# Single-residue changes in an antibody Fv against Jeotgalibacillus thioredoxin

The target was thioredoxin from Jeotgalibacillus: MVQITANQFYDQMKLMDQPVVLKFSADWCSGCRQIAPVAEAVSEEYSDSVKFYEVNVDQEPELAEQFGVMSLPTFIAFKDGEETGREVAPSASEDTLKAFIKNFTK

The starting Fv, with heavy (H:) and light (L:) chains each numbered sequentially, was: VH: EVQLVQSGPELKKPGASVKVSCKASGYTFTKHFMNWVRQAPGQGLEWMGWISVSRDKPTYADDFKGRFVFSLDTSVSTAYLQISSLKAEDTAVYYCERGMILENWGQGTLVTVSS VL: DIQVTQSPSSLSASVGDRVTITCITSTDGDAGGNWYQQKPGKVPKLLISGASNLRPGVPSRFSGSGSGTDFTLTISSLQPEDVATYYCLQAHNGLSTFGQGTKVEIK

A model of the two together, with the target as the first chain:
């Protein structure tokens, strides 16, 4: 999953060409490490229709502040420049992440 | 529906200041950015910069660092552009526009600087 | 800042003509290929996003293409209501830059 800076994210949102999912994480976050393989598998399955990016909150604290991210991992979906939904600290389940994608990127 | 309603036209003398307002409705004001765009008479569009509403943090394009200040009053869902030490070349229509996307435009505010 | 240059700066064509406007940037941006239409006396309107994505409600005679530093807006059959100035937009490092505009008129 590609890591992204705040400025790169803002420029990508100006394209308005595909839905975007941001995964907010940190190196110290054990829940983030547990869900990482599941998130990678799901992101590859939907890569043709959804852009997936990872935000390291220690490297991009301003982006976490911008979207009010209080817990990790957090997944936020965007379409046409607007947040459509989020999952806060979801279970490490493909079914949970696939449901999130289906609900908030179409 | 998203609406951006800007303040009315301004006639100013060189050296004065002006403050243009942009009142937003139809969306969550604090979840978006507000952009400012200038268009001098007969000229093209110039992106001046934007302000993160949730962080109250402006970013200016290089040509607009200095006399141009973006600000907010979130209690009334309003963004402001202030221009100090007005010059004749500041004569233009100033647009606000919502969000990370450049799709929802205010009606524009004509500022005329003339002695 | 990135430089964005449109060609031509103006053109005059007949109804039904194919019109092509190009947009060249000085370096690869983070994002580009948005096209705006501004009719006389009106606010700008987004026509094309992400180089080729036609926005809802925009006539299908408008199309966009390109990537990297080169972007093109095409009007397959010019109509009287297409009289406007057209702008491309490029984004780089969280900053946006419009091209200088292309004025399209009917002969």
């Amino acid at each position: 999953m590609v890591q992204i800076t705040a400025n790169q994210f803002y420029d990508q949102m100006k394209l308005m060409d595909q839905p975007v999912v941001l995964k907010f994480s940190a190196d110290w976050c054990s829940g983030c490490r547990q869900i990482a393989p599941v998130a990678e598998a799901v992101s590859e399955e939907y890569s043709d229709s959804v852009k997936f990016y990872e935000v390291n909150v220690d490297q991009e604290p301003e982006l976490a502040e911008q979207f009010g991210v209080m817990s990790l991992p957090t997944f936020i979906a965007f379409k046409d420049g607007e947040e459509t939904g989020r999952e806060v600290a979801p279970s490490a389940s493909e079914d949970t992440l696939k449901a999130f994608i289906k609900n908030f990127t179409k | 529906e998203v609406q951006l309603v800007q303040s009315g036209p301004e006639l100013k003398k060189p050296g004065a200041s002006v403050k243009v307002s942009c009142k937003a409705s139809g969306y969550t004001f604090t979840k978006h950015f507000m952009n400012w765009v200038r268009q001098a008479p007969g000229q093209g569009l110039e992106w001046m910069g934007w302000i993160s509403v949730s962080r109250d943090k402006p970013t200016y394009a290089d040509d607009f660092k200095g006399r141009f200040v973006f600000s907010l009053d979130t209690s009334v869902s309003t963004a402001y552009l202030q221009i100090s030490s007005l010059k004749a070349e500041d004569t233009a229509v100033y647009y606000c526009e919502r969000g990370m996307i450049l799709e929802n435009w205010g009606q524009g505010t004509l500022v005329t600087v003339s002695s | 800042d990135i430089q964005v240059t449109q060609s031509p700066s103006s053109l005059s064509a007949s109804v039904g003509d194919r019109v092509t406007i190009t947009c060249i940037t000085s370096t690869d941006g983070d994002a580009g290929g948005n096209w705006y239409q501004q009719k006389p006396g009106k606010v700008p309107k987004l026509l094309i996003s992400g180089a080729s994505n036609l926005r809802p409600g925009v006539p299908s005679r408008f199309s966009g293409s390109g990537s990297g530093t080169d972007f093109t807006l095409t009007i397959s059959s010019l109509q009287p209501e297409d009289v406007a100035t057209y702008y491309c937009l490029q984004a780089h490092n969280g900053l946006s830059t419009f091209g200088q505009g292309t004025k399209v008129e009917i002969k």

All structures and binding outcomes were predicted by computer, and none was measured.

(1) H:I101Y, in CDR-H3, was predicted to bind far more weakly than the starting design. The isoleucine had packed against target residues M16 and D80. With tyrosine, the Fv could not be placed reliably on the target, so there were no new contacts from which to explain the loss. The starting design remained the current lead.

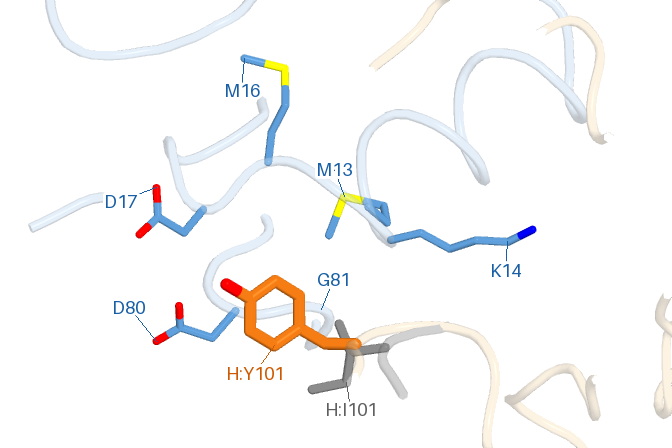
H:I101Y, with the old side chain in gray, the new one in orange, and target residues including M16 and D80 in blue. Here and below, any dashes link polar atoms that lie close in one sampled model; the discussion ignores those that don't recur across predictions.

(2) L:G94D, in CDR-L3, was strongly disfavored by the calculation. The glycine backbone had formed a hydrogen bond to target D11, and the mutant gave no dependable bound structure. Aspartate would bring a negative charge near D11, and any side chain might also disturb a loop shape suited to glycine.

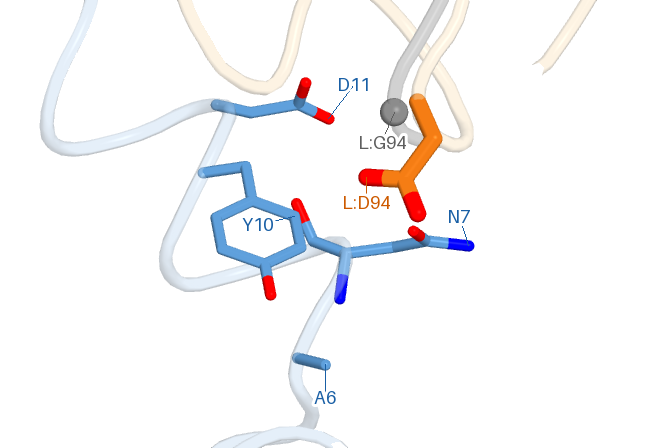
L:G94D laid onto the earlier design's pose, beside target A6, N7, Y10 and D11.

(3) For H:S52T, in CDR-H2, predicted binding was much weaker. The serine had been hydrogen-bonded to target Q66. Threonine retains a hydroxyl and adds only a methyl group, yet the modelled complex became uncertain, leaving the size of the effect unexplained.

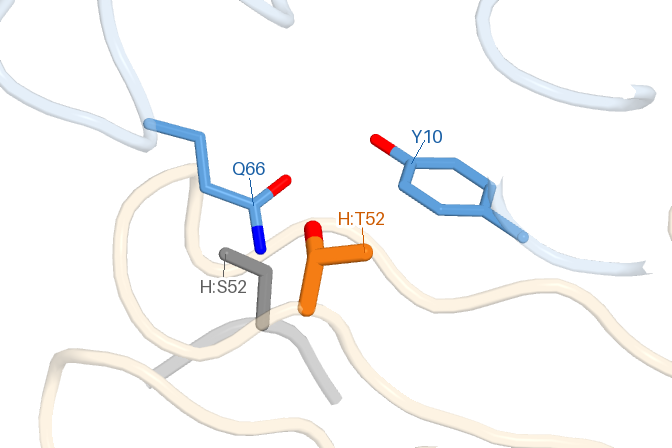
H:S52T with target Y10 and Q66.

(4) L:G94N was expected to reduce affinity sharply. As with aspartate, no trustworthy pose emerged, so the fate of the backbone hydrogen bond to target D11 was unknown. Because asparagine is neutral, charge repulsion could not account for both results. Together they suggested that this part of CDR-L3 depended on the small size or backbone freedom of glycine.

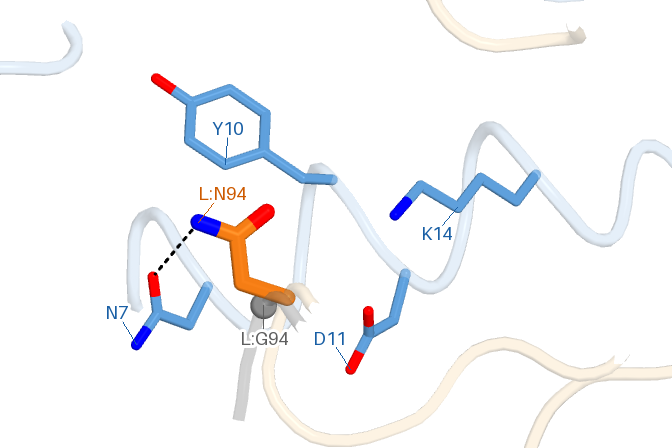
L:G94N near target N7, Y10, D11 and K14.

(5) L:A91I, also in CDR-L3, was predicted to be harmful. The alanine had rested against target D11, whereas the mutant had no well-defined binding arrangement. A branched side chain may have been too large for a space that accommodated a methyl group.

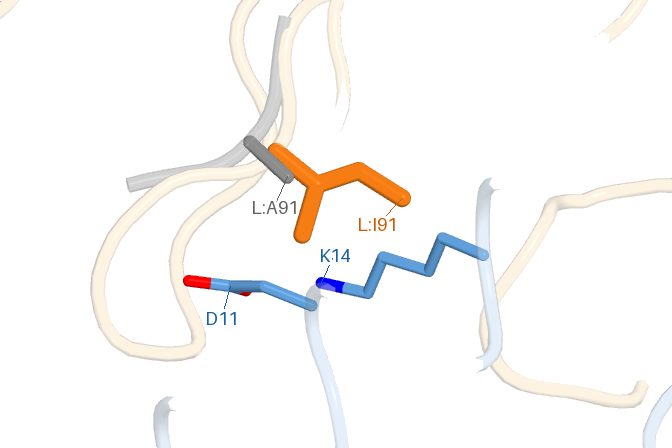
L:A91I superimposed on the earlier design's pose, with target D11 and K14.

(6) H:S52V left predicted binding about the same. Valine gave up the serine's hydrogen bond to target Q66 and only grazed Y10 and Q66. Nearby, H:S54 lost its bond to the Q66 backbone, and H:R55 stopped packing against target E65 and Q66. The contacts did not explain why valine was tolerated when the similarly shaped threonine was not. The change was not kept.

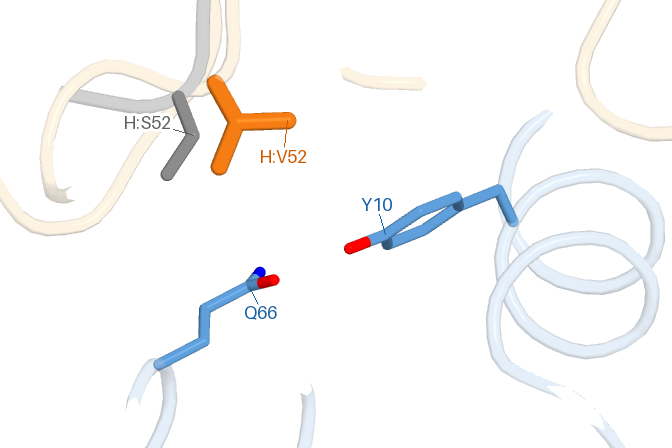
H:S52V beside target Y10 and Q66.

(7) H:S54T, in CDR-H2, was predicted to bind more tightly, and this mutant became the current lead. Serine had made hydrogen bonds to both the backbone and the side chain of target Q66. Threonine kept only the side-chain bond but also packed against Q66. Its extra methyl group probably improved the fit enough to outweigh the lost bond.

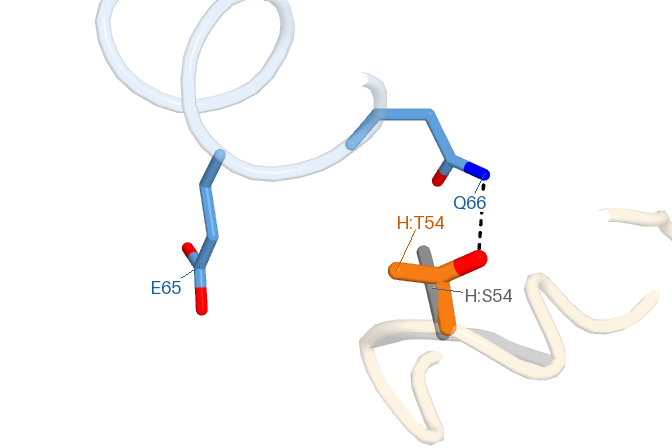
H:S54T with target E65 and Q66.

(8) L:N53Y, in CDR-L2, was heavily disfavored by the calculation relative to the new lead. Asparagine had made marginal contact with target M16 and D17, and the larger tyrosine merely brushed D17. Elsewhere, L:D30 gained packing against target Q8, and the L:H92 backbone gained a hydrogen bond to target D11. These differences offered no clear reason for so large a penalty.

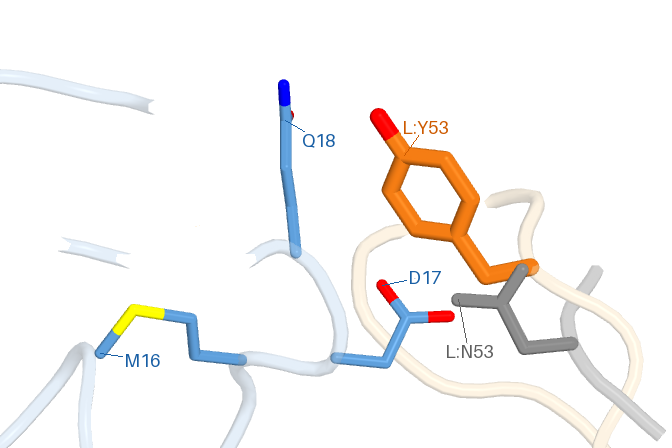
L:N53Y near target M16, D17 and Q18.

(9) L:D30R, in CDR-L1, was expected to enhance affinity greatly. The aspartate had sat close to target D11, putting two negative charges together. Arginine made only light contact with target D11 and L15 in this model, so the gain probably came from replacing repulsion with a complementary charge more than from packing. The change joined H:S54T in the current lead.

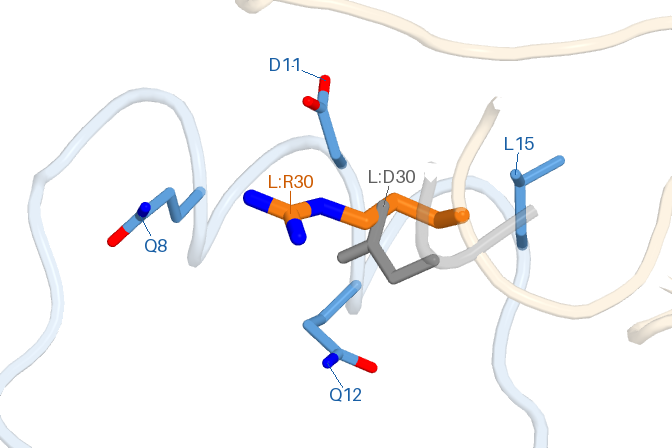
L:D30R with target Q8, D11, Q12 and L15.

(10) With L:L89W, in CDR-L3, predicted binding was far weaker. Leucine had scarcely reached target L15, and the tryptophan mutant could not be positioned with confidence. This position usually lies near the junction of the two variable domains, where a bulky ring might distort the binding surface, although no contacts were available to confirm this.

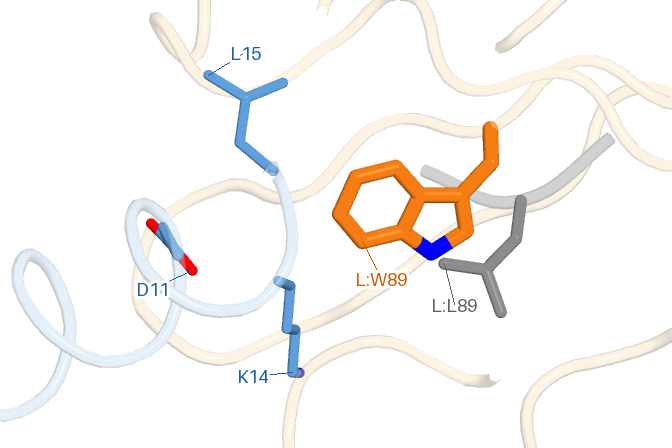
L:L89W near target D11, K14 and L15.

(11) L:S49L, a framework change next to CDR-L2, was favored by the calculation. In the current lead, serine had made only slight contact with target L15. Leucine packed against L15, M16 and D80, and L:R55 gained packing against D80 as well. In exchange, H:M100 lost contact with target F9, L:N34 stopped packing against L15, and the backbone hydrogen bond between L:G50 and L15 disappeared. Better coverage of the nonpolar L15 and M16 appeared to outweigh these losses, and the change was carried forward.

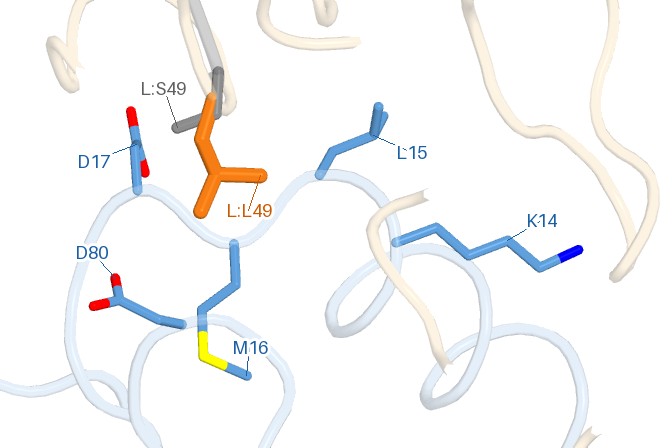
L:S49L among target K14, L15, M16, D17 and D80.

(12) H:I101Y, repeated on the updated lead, was predicted to bind more weakly. Isoleucine had packed only against target D80 in this background. Tyrosine contacted target M13, K14, D80 and G81 and formed hydrogen bonds to the backbones of M16, D80 and G81, while L:R55 lost its packing against D80. The richer contacts did not explain the result, but tyrosine had now been disfavored in two backgrounds.

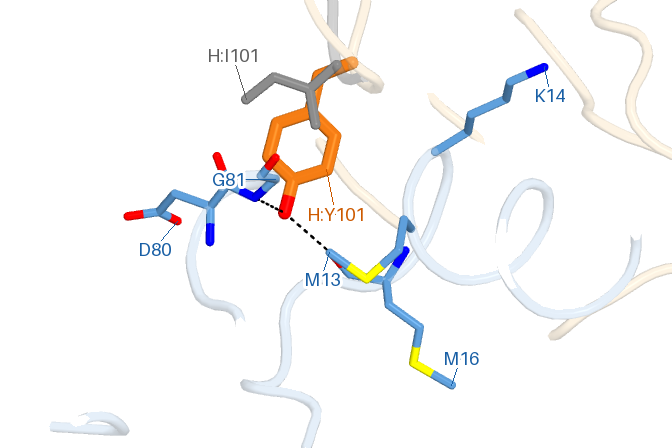
H:I101Y with target M13, K14, M16, D80 and G81.

(13) L:A91L was predicted to be very harmful. Leucine touched the same target residues as alanine did in the current lead: D11, K14 and L15. Around it, H:M100 lost packing against target Y10, L:R55 lost packing against target D80, and the L:G94 backbone lost its hydrogen bond to K14. Taken with L:A91I, this suggested that extra bulk here kept neighboring parts of the interface from seating closely.

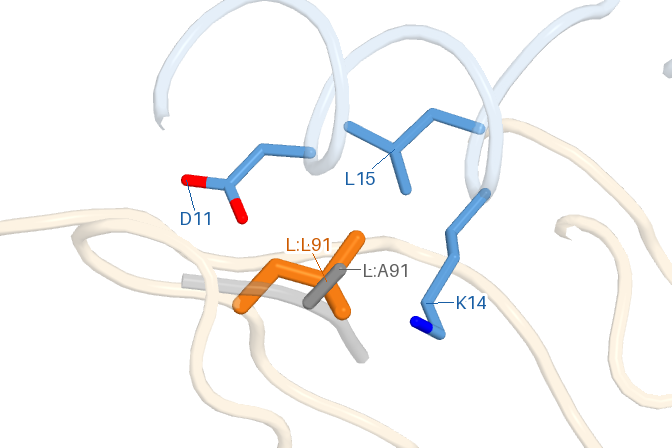
L:A91L beside target D11, K14 and L15.

(14) L:L49D was expected to reduce affinity. The leucine's packing against target L15, M16 and D80 gave way to a contact with D17, with the new carboxylate close to both D17 and D80. L:R55 also lost its packing against D80. New contacts from H:M100 to target F9, and from L:A31 and L:N34 to L15, did not compensate. Charge repulsion and lost nonpolar contact were the likely causes, and leucine was retained.

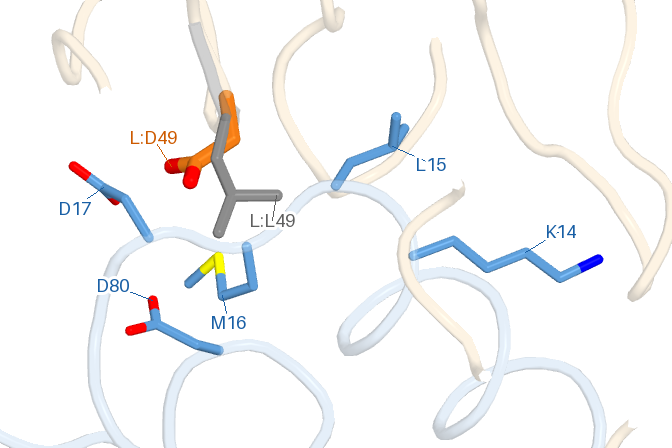
L:L49D among target K14, L15, M16, D17 and D80.

(15) H:W50F, in CDR-H2, was predicted to be harmless but brought no clear gain. Tryptophan had packed against target Y10 and K14, and phenylalanine kept only the K14 contact. H:F33 gained packing against target M13, as did H:M100 and H:I101 against K14, which may have made up for the smaller ring. The current lead was unchanged.

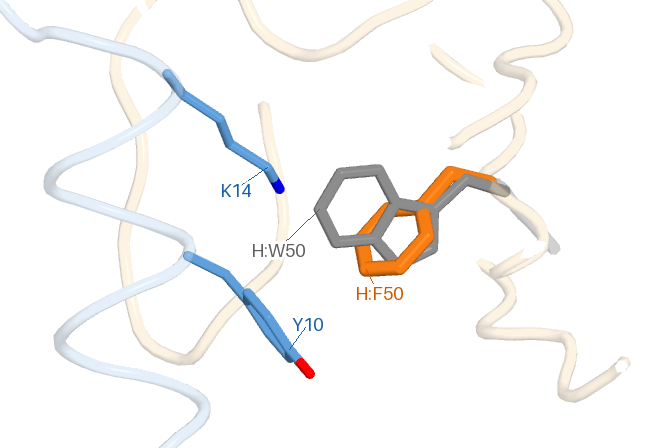
H:W50F with target Y10 and K14.

(16) L:R55F, in CDR-L2, made predicted binding much weaker. Arginine had packed against target D80 and formed a salt bridge with it. In the mutant the Fv shifted on the target, phenylalanine lay against target W28, and L:N53 lost its contact with target D17. The salt bridge, which an uncharged ring cannot replace, probably helped to hold the original orientation.

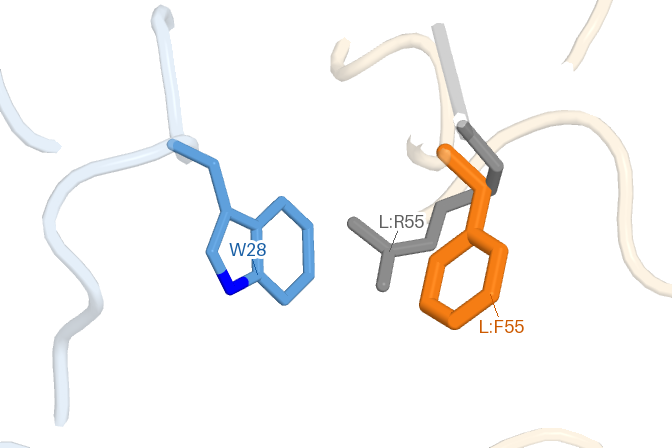
L:R55F and target W28, with the old binder laid onto the new pose.

(17) For L:R30H, predicted binding was essentially unchanged. In the current lead, arginine formed a salt bridge with target D11. Histidine packed against target L15 instead, and the L:S52 backbone gained a hydrogen bond to target D17. Since histidine is mostly uncharged, the earlier benefit of L:D30R may have come largely from removing the aspartate. Arginine was kept.

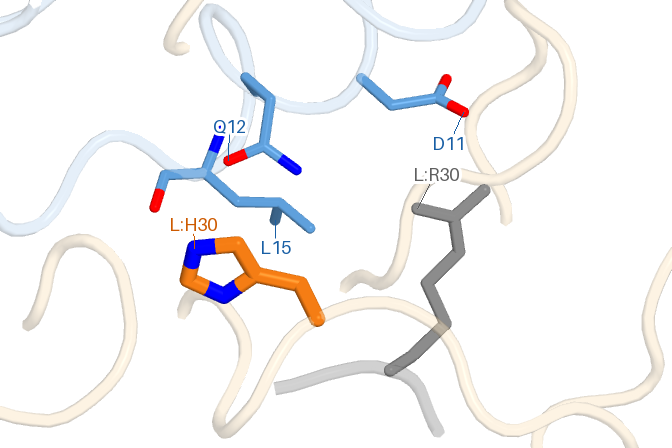
L:R30H near target D11, Q12 and L15.

The best design overall was mutant 11, which combined H:S54T, L:D30R and L:S49L. Its interface was modelled with confidence, and it was predicted to bind far more tightly than the starting Fv.

Its sequence was: VH: EVQLVQSGPELKKPGASVKVSCKASGYTFTKHFMNWVRQAPGQGLEWMGWISVTRDKPTYADDFKGRFVFSLDTSVSTAYLQISSLKAEDTAVYYCERGMILENWGQGTLVTVSS VL: DIQVTQSPSSLSASVGDRVTITCITSTDGRAGGNWYQQKPGKVPKLLILGASNLRPGVPSRFSGSGSGTDFTLTISSLQPEDVATYYCLQAHNGLSTFGQGTKVEIK

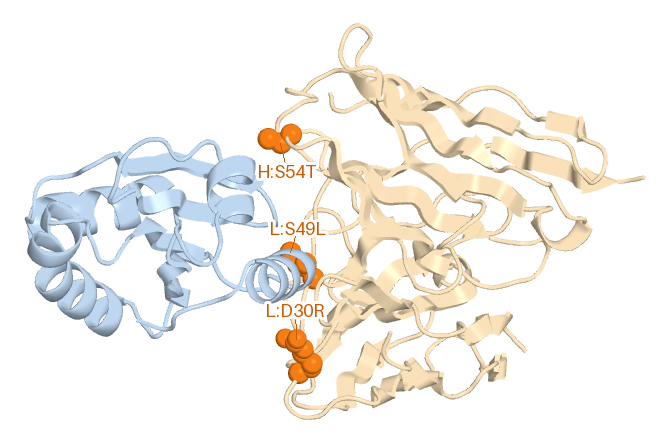
The final complex, with the target in pale blue, the binder in pale orange, and the side chains changed by H:S54T, L:D30R and L:S49L as orange spheres.

Overall, the predictions favored a binder that complemented the target's acidic residues. In the final model, H:R55, H:R98, L:R55 and L:R30 formed salt bridges with target E62, E82, D80 and D11, respectively. Arginine appeared important at L:55, whereas histidine served about equally well at L:30. The two heavy-chain arginines were not varied.

Between these charges, the calculation favored closely fitting side chains: a nonpolar leucine at L:49 against target L15 and M16, and a threonine at H:54 that both hydrogen-bonded and packed against target Q66. H:F33, H:W50 and H:M100 covered target Y10, with a smaller aromatic ring tolerated at H:50. Where CDR-L3 met target D11 and K14, the small residues L:A91 and L:G94 were preferred.

The predictions argued against acidic side chains at L:30 and L:49, larger residues at L:89, L:91 and L:94, and tyrosine at H:101 or L:53. At H:52, they tolerated serine or valine but disfavored threonine. Added contacts alone did not ensure stronger predicted binding, and the largest gain came where a like-charge pairing was removed.